A lysine on a β-strand is the landmark of this site on cell division protein ZapA from Methylococcales. Its hydrocarbon stem offers a surface for packing, and its charged tip a partner for hydrogen bonds. The binder is an antibody Fv, numbered sequentially along each chain.

Target sequence: MTKNCSVSLSILGKEYKVSCTTEEKDNLTHSALRLDNKMREIRDSGKVTNAERVAVMAALNLVHDIDPTTIENPQLNLEIDRQLLRLQKKIDNTLEKV

Starting design: VH: QVQLQESGPGLVKPSETLSLTCTVSGGSLTNTAYAWGWIRQPPGKGLEWIGSIDSDGTTYYNPSLKSRVTISVDTSKNQFSLKMNSMTAADTAVYYCARIVILFIFSKPGVVTAYAEYWGQGTLVTVSS VL: QSALTQPPSVSGAPGQRVAISCTGSSAYISDDVLVHWYQQLPRTAPKLLIYGLGERASGVPDRFSGSQSGTSASLVITGLQPEDEADYFCQSYVQSLGEIVFGTGTKVTVL

In silico complex, binder last:
């Protein structure tokens, strides 16, 4: 039923061979492209030259973008709450005038 | 397709140094997916890994042979080489070069394995007076 | 070859199933130390058969399969054919040391 295959991934011009299931292959290939794009953005910014640091920064950004509400960051959560309240107040004001 | 071809002398005198070269066509020695290895097989016997060299130049050797083995790379010629000192009759074998895949296991984070994907045809080295 | 041990020989009739064992300590076979398999026909270089978590190499018929559990691995050939008569080697990789270790080898005879 479950079959394993080997895929070739390219990240910052380097090739990696990864064993995964055939069902995972397309999603893994897409994830590698997304990671590669983010790492290239950070490297091309000129601020980070070390590949390990580029990888850490890329991972941090991708984790934050996917699920920002599960990251326990009180300052970020507070700012999100403030923006939601401002939007709610604009909606309420518009509905009352009508 | 990647092809590997061993070259070197077929006869070596006892106590002398064996020098073999593997010429790689259709692939790069600096590709991070691969390492490059030497494996030998005495006539009628099993396979023995001699050593490998990674894409960054790091070498790994069989502990039983380590004191007398050197593996090196010449990227300008797309070749890697084996040097084995102090040859004896026990070193008579077919010597293979191989492309070794470095394989990450997605379901087991941190797990890496390696296997010889492509082999050269092999070259017999006889150690005789 | 104390690291990975295989039976010296196994045999079967055409169409039958044979299994080749490969055993070692947990340093050489475990859930995280994977076993690969090679076929060596007479007077030829070894050829990769099974690797990773049981992937078949390109061109390998599906009658070849590999599995492992604990400190043991197995290569199974179903529907045995005369051309399967060869030597078979298991191999593992000790990641912490960068070491490749081959099994003692098994001759498969087709009766």

The lysine is ZapA Lys17. Heavy-chain CDR-H3 pairs with its strand, backbone to backbone, while CDR-H1 meets ZapA Lys14, Glu15 and Lys17. The light chain lies beside ZapA residues 3 to 6. Every structure here, and every gain or loss of binding, is computed rather than measured.

## Design 1

The heavy-chain L103Y + light-chain E55V variant shows greatly reduced predicted binding. In the starting design, Leu103 rests against ZapA Lys17, Val18 and Ser19, while Glu55 touches ZapA Asn4 and Cys5 and hydrogen-bonds to Ser19. The variant cannot be placed reliably. Tyrosine may crowd the strand, and valine cannot make the side-chain hydrogen bond, but their effects are not separable.

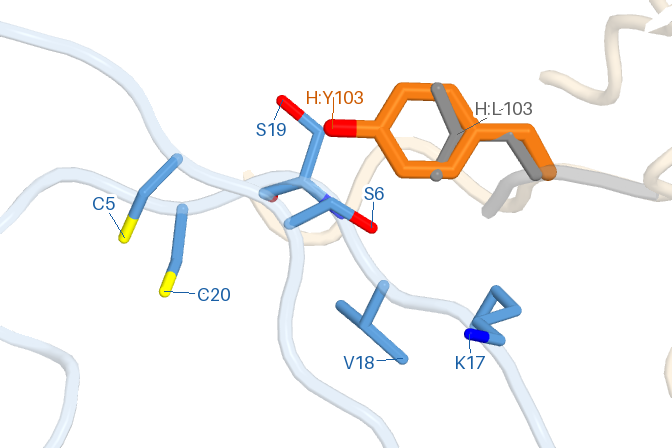
Heavy-chain L103Y is overlaid on the earlier pose near ZapA Lys17, Val18 and Ser19, with the old side chain gray, the new one orange and target residues blue. Throughout, dashed lines are the polar contacts of just the one model drawn; the description keeps to bonds found in a majority of the models.

## Design 2

For heavy-chain A33Y, the computed call is much worse. Ala33 makes a backbone hydrogen bond with ZapA Glu15 and nestles against Glu15 and Lys17. With tyrosine, no dependable binding mode emerges. Backbones this close probably leave little room for a ring.

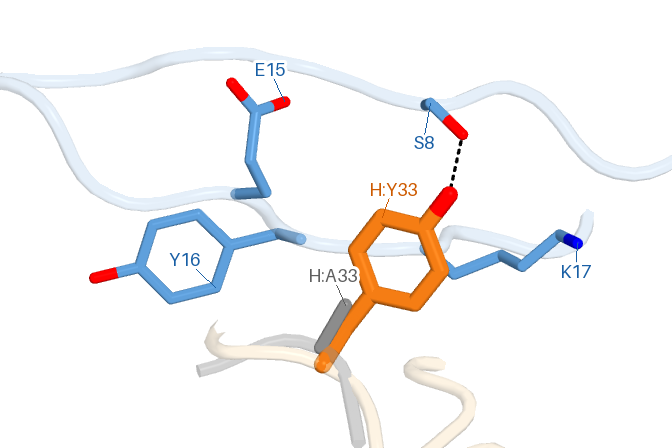
Heavy-chain A33Y is shown beside ZapA Glu15, Tyr16 and Lys17.

## Design 3

The modelled interaction of heavy-chain I105L + light-chain E55V loses much strength against the running best. Ile105 only grazes ZapA Ser19, whereas Glu55 hydrogen-bonds to it. The variant's placement is uncertain. Since I105L is conservative and E55V also appears in design 1, suspicion falls on the lost glutamate, without proof.

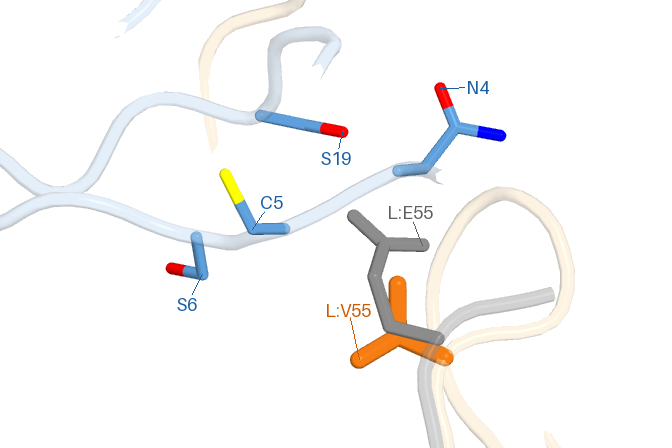
Light-chain E55V is shown near ZapA Asn4, Cys5, Ser6 and Ser19.

## Design 4

Computed against the running best, heavy-chain V112P is roughly flat for binding. Neither residue keeps contact with ZapA. Elsewhere, light-chain Tyr51 exchanges packing against ZapA Ser6 for a hydrogen bond, and heavy-chain Phe104 stops packing against ZapA Tyr16 and Val18. This part of CDR-H3 appears to tolerate proline's constrained backbone, but the substitution is not kept.

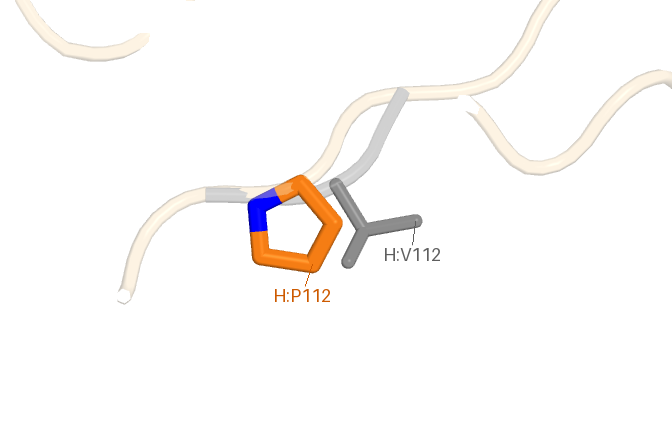
Heavy-chain V112P is shown, with no target residue close enough to draw.

## Design 5

The light-chain Y51D variant shows sharply reduced predicted binding. Tyr51, a framework residue, leans against ZapA Ser6, and the aspartate variant finds no convincing position on the target. A short, charged side chain probably cannot replace the ring's broad surface, which may also support neighboring loops.

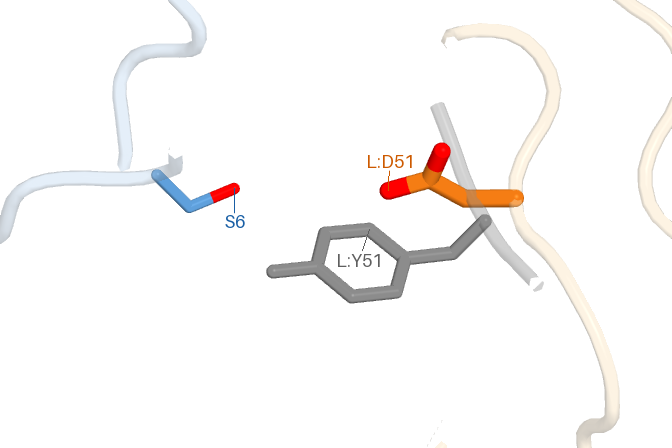
Light-chain Y51D is shown beside ZapA Ser6.

## Design 6

For heavy-chain F104Y + light-chain E55R, the prediction is much worse. Phe104 contacts ZapA Tyr16 and Val18 and makes backbone hydrogen bonds with Lys17 and Ser19. The variant yields no trustworthy complex. Tyrosine adds only a hydroxyl, whereas arginine reverses the charge of the Glu55 side chain that bonds to ZapA Ser19. The reversal looks more disruptive, though it is not tested alone.

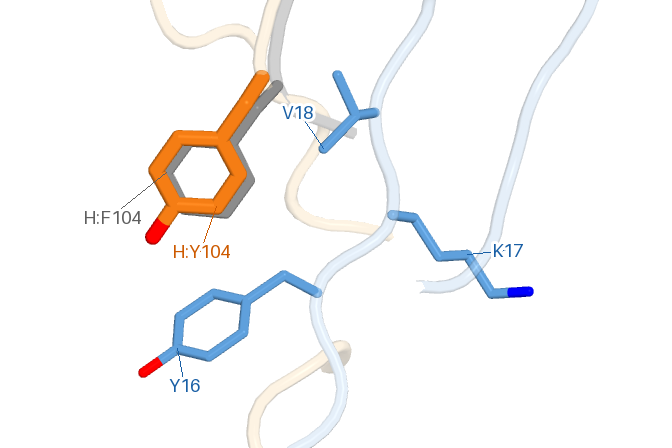
Heavy-chain F104Y is shown with ZapA Tyr16, Lys17 and Val18.

## Design 7

The modelled interaction of heavy-chain T32E keeps about the strength of the running best. Thr32 touches ZapA Lys14 and hydrogen-bonds to the Glu15 backbone; glutamate retains only the Lys14 contact. Heavy-chain Ala33 also loses its bond to ZapA Glu15 and its contact with Lys17. Attraction between glutamate and lysine might compensate, although no salt bridge appears. Threonine stays.

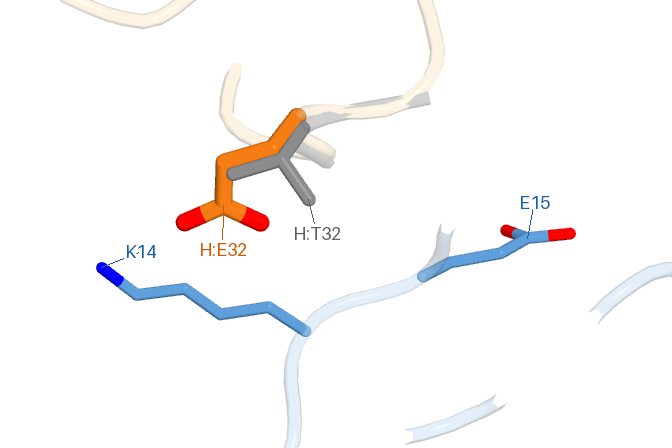
Heavy-chain T32E is shown near ZapA Lys14 and Glu15.

## Design 8

Computed against the running best, heavy-chain L103H is strongly negative for binding. Leucine's contacts with ZapA Lys17, Val18 and Ser19 give way to an unresolved interface. This substitution stands alone, so position 103 itself matters. A flat, polar ring probably fits the strand less well than a branched hydrocarbon.

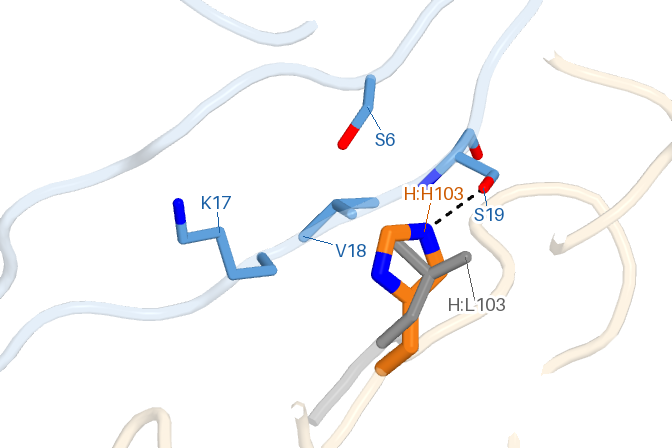
Heavy-chain L103H is shown among ZapA Ser6, Lys17, Val18 and Ser19.

## Design 9

The heavy-chain A33Y + F106M variant shows far weaker predicted binding. Phe106 bonds to the ZapA Ser19 backbone and lays its ring against Cys20 and the helical residues Glu24 and Leu28. The variant has no reliable placement, but neither does A33Y alone, so little can be learned about methionine.

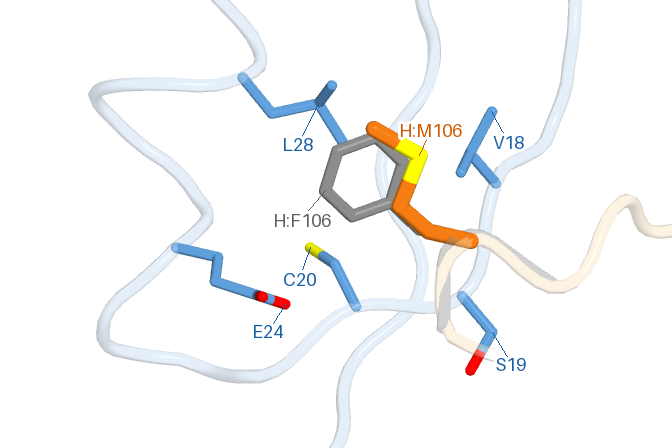
Heavy-chain F106M is overlaid on the earlier pose near ZapA Cys20, Glu24 and Leu28.

## Design 10

For heavy-chain L103R, the computed call is much worse. Arginine replaces leucine's compact contact across ZapA residues 17 to 19, and the binding mode becomes uncertain. Its charge may be unwelcome near ZapA Lys17, but tyrosine and histidine suggest a broader explanation: all three are larger and more polar than leucine.

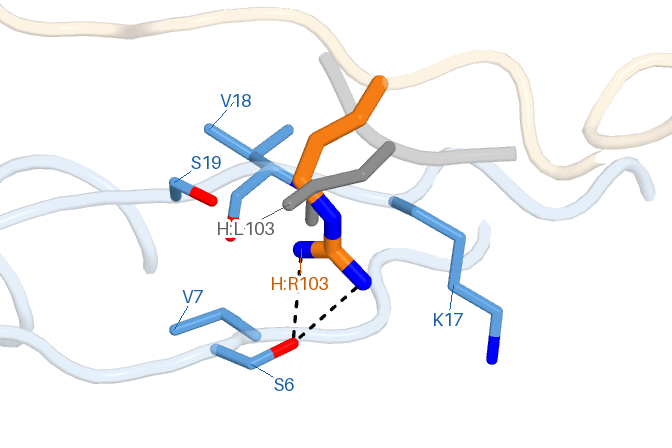
Heavy-chain L103R is shown near ZapA Ser6, Val7, Lys17, Val18 and Ser19.

## Design 11

The modelled interaction of light-chain D32G stays at about the strength of the running best. This CDR-L1 position has no lasting contact with ZapA as either residue. Removing its charge and loosening its backbone apparently matter little, and the substitution is not carried forward.

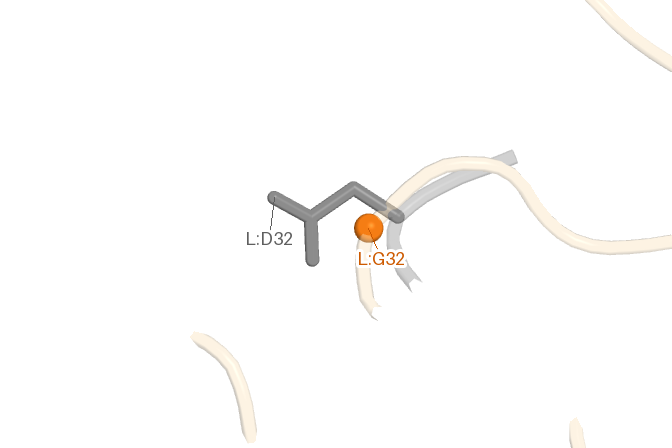
Light-chain D32G is shown, with no target residue within drawing range.

## Design 12

Computed against the running best, heavy-chain I102M + L103R is strongly negative for binding. Ile102 merely brushes ZapA Lys17, while Leu103 lies along the strand. The variant again cannot be positioned with confidence. L103R suffices for that result, so methionine offers no rescue and its own effect is unknown.

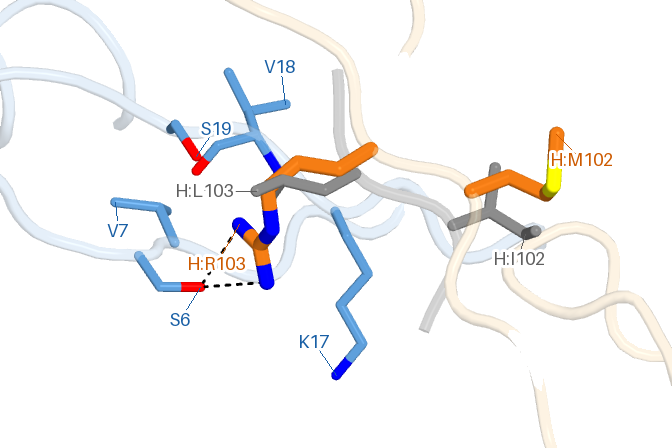
Heavy-chain I102M + L103R is shown near ZapA Ser6, Val7, Lys17, Val18 and Ser19.

## Design 13

The heavy-chain F106D variant shows reduced predicted binding. Aspartate preserves the backbone bond to ZapA Ser19 and the contact with Cys20, and gains a salt bridge to Lys90. It loses the ring's contacts with ZapA Glu24 and Leu28. The ion pair apparently does not repay the lost packing, and a carboxylate near Glu24 may add repulsion.

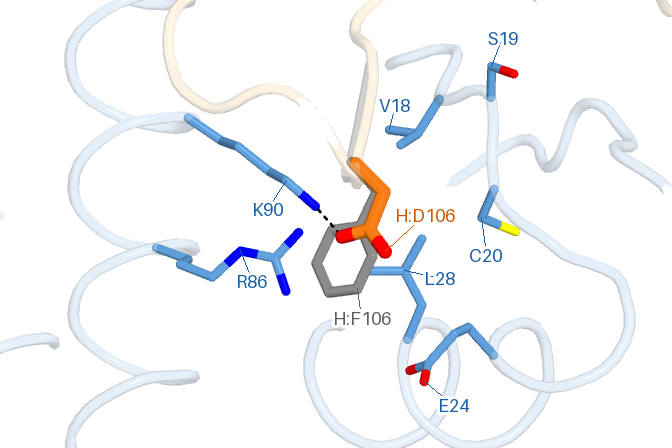
Heavy-chain F106D is shown with the old binder overlaid on the new pose, near ZapA Ser19, Cys20, Glu24, Leu28 and Lys90.

## Design 14

For heavy-chain D56S, the computed call is better. Neither aspartate nor serine at this CDR-H2 position holds a contact with ZapA, so contacts do not explain the gain. Removing a negative charge may alter the loop or its longer-range electrostatics. This design becomes the running best.

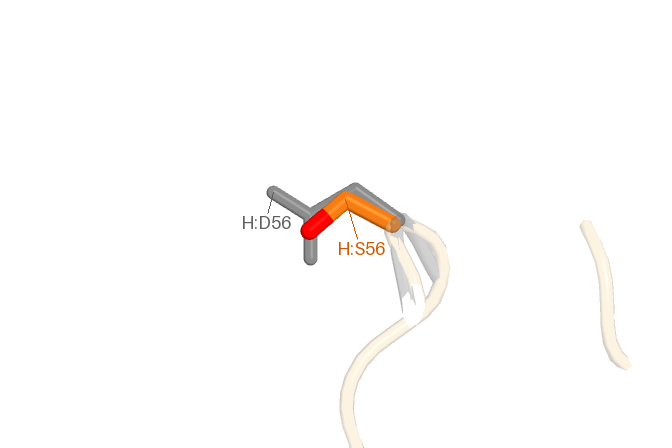
Heavy-chain D56S is shown, with no target residue near enough to draw.

## Design 15

The modelled interaction of heavy-chain T32K + F104Y, added to D56S, loses strength against the running best. Tyr104 preserves phenylalanine's packing and backbone bonds. Lys32 touches ZapA Tyr16, giving up threonine's contact with Lys14 and bond to Glu15. T32E loses that bond without penalty, so a positive charge near ZapA Lys14 is a more plausible cause, though neither substitution is isolated.

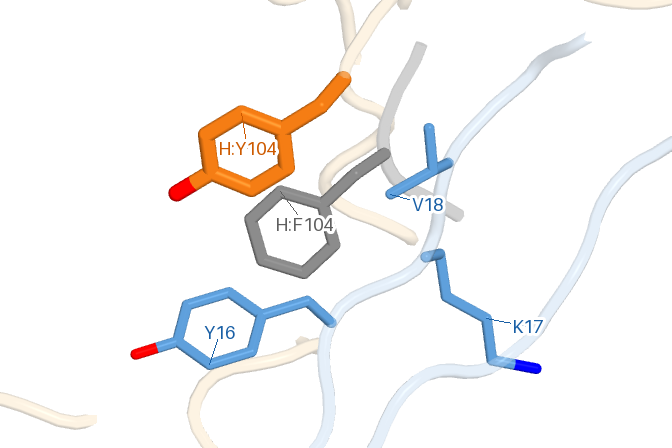
Heavy-chain F104Y is shown beside ZapA Tyr16, Lys17 and Val18.

## Design 16

Computed against the running best, heavy-chain V112K + A114Q is positive for binding. Neither CDR-H3 position steadily touches ZapA before or after, and heavy-chain Phe104 loses its packing against ZapA Tyr16 and Val18. Contacts leave the gain unexplained. More polar side chains may suit this stretch of loop, but neither can be credited alone. Both are kept.

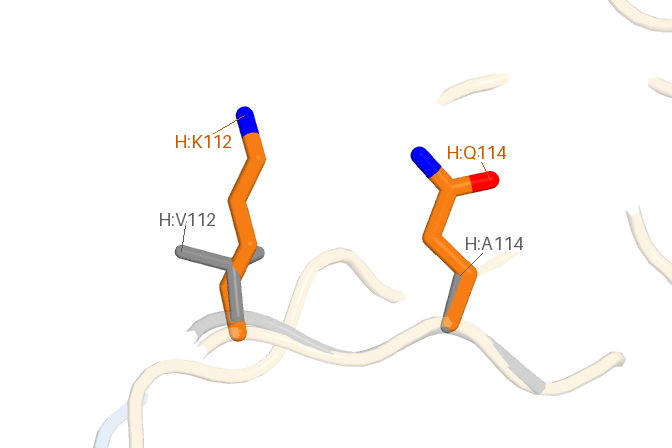
Heavy-chain V112K + A114Q is shown, with no target residue close enough to draw.

## What the target wants

The best design overall carries heavy-chain D56S + V112K + A114Q. It is predicted to bind far better than the start, with moderate confidence in its interface.

Final design: VH: QVQLQESGPGLVKPSETLSLTCTVSGGSLTNTAYAWGWIRQPPGKGLEWIGSIDSSGTTYYNPSLKSRVTISVDTSKNQFSLKMNSMTAADTAVYYCARIVILFIFSKPGVKTQYAEYWGQGTLVTVSS VL: QSALTQPPSVSGAPGQRVAISCTGSSAYISDDVLVHWYQQLPRTAPKLLIYGLGERASGVPDRFSGSQSGTSASLVITGLQPEDEADYFCQSYVQSLGEIVFGTGTKVTVL

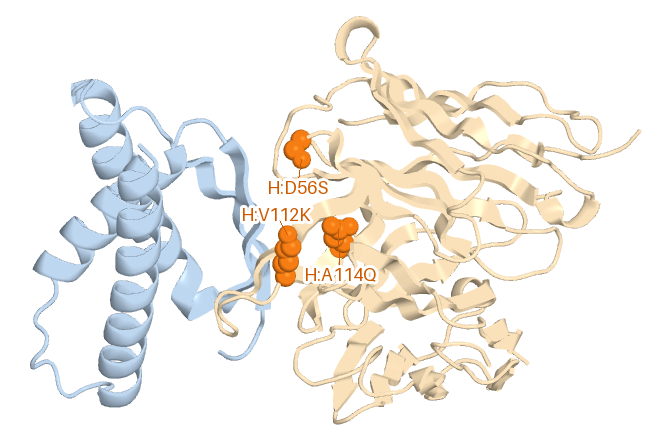
The final complex shows ZapA in pale blue, the binder in pale orange and the side chains of heavy-chain D56S + V112K + A114Q as orange spheres.

The predictions favor a binder that pairs with the ZapA strand at Lys17 and Ser19 through the backbone of heavy-chain residues 104 and 106. On the heavy chain, they favor compact, nonpolar leucine at 103, a small residue at 33 beside ZapA Glu15, and a hydrophobic ring at 106 reaching ZapA Glu24 and Leu28. Ring packing at 104 appears dispensable. Heavy-chain Asn31, Thr32, Tyr34 and Val101 complete the surface around ZapA Lys14, Glu15 and Lys17, although only Thr32 is varied. On the light chain, the predictions favor aromatic Tyr51 against ZapA Ser6 and, less certainly, Glu55 as a hydrogen-bond partner for ZapA Ser19.

They disfavor bulk at heavy-chain 33, larger polar residues at heavy-chain 103, and aspartate in place of the ring at heavy-chain 106 or light-chain 51. The predicted gains come from leaving the contact residues in place and using polar side chains at heavy-chain 56, 112 and 114, outside the direct interface.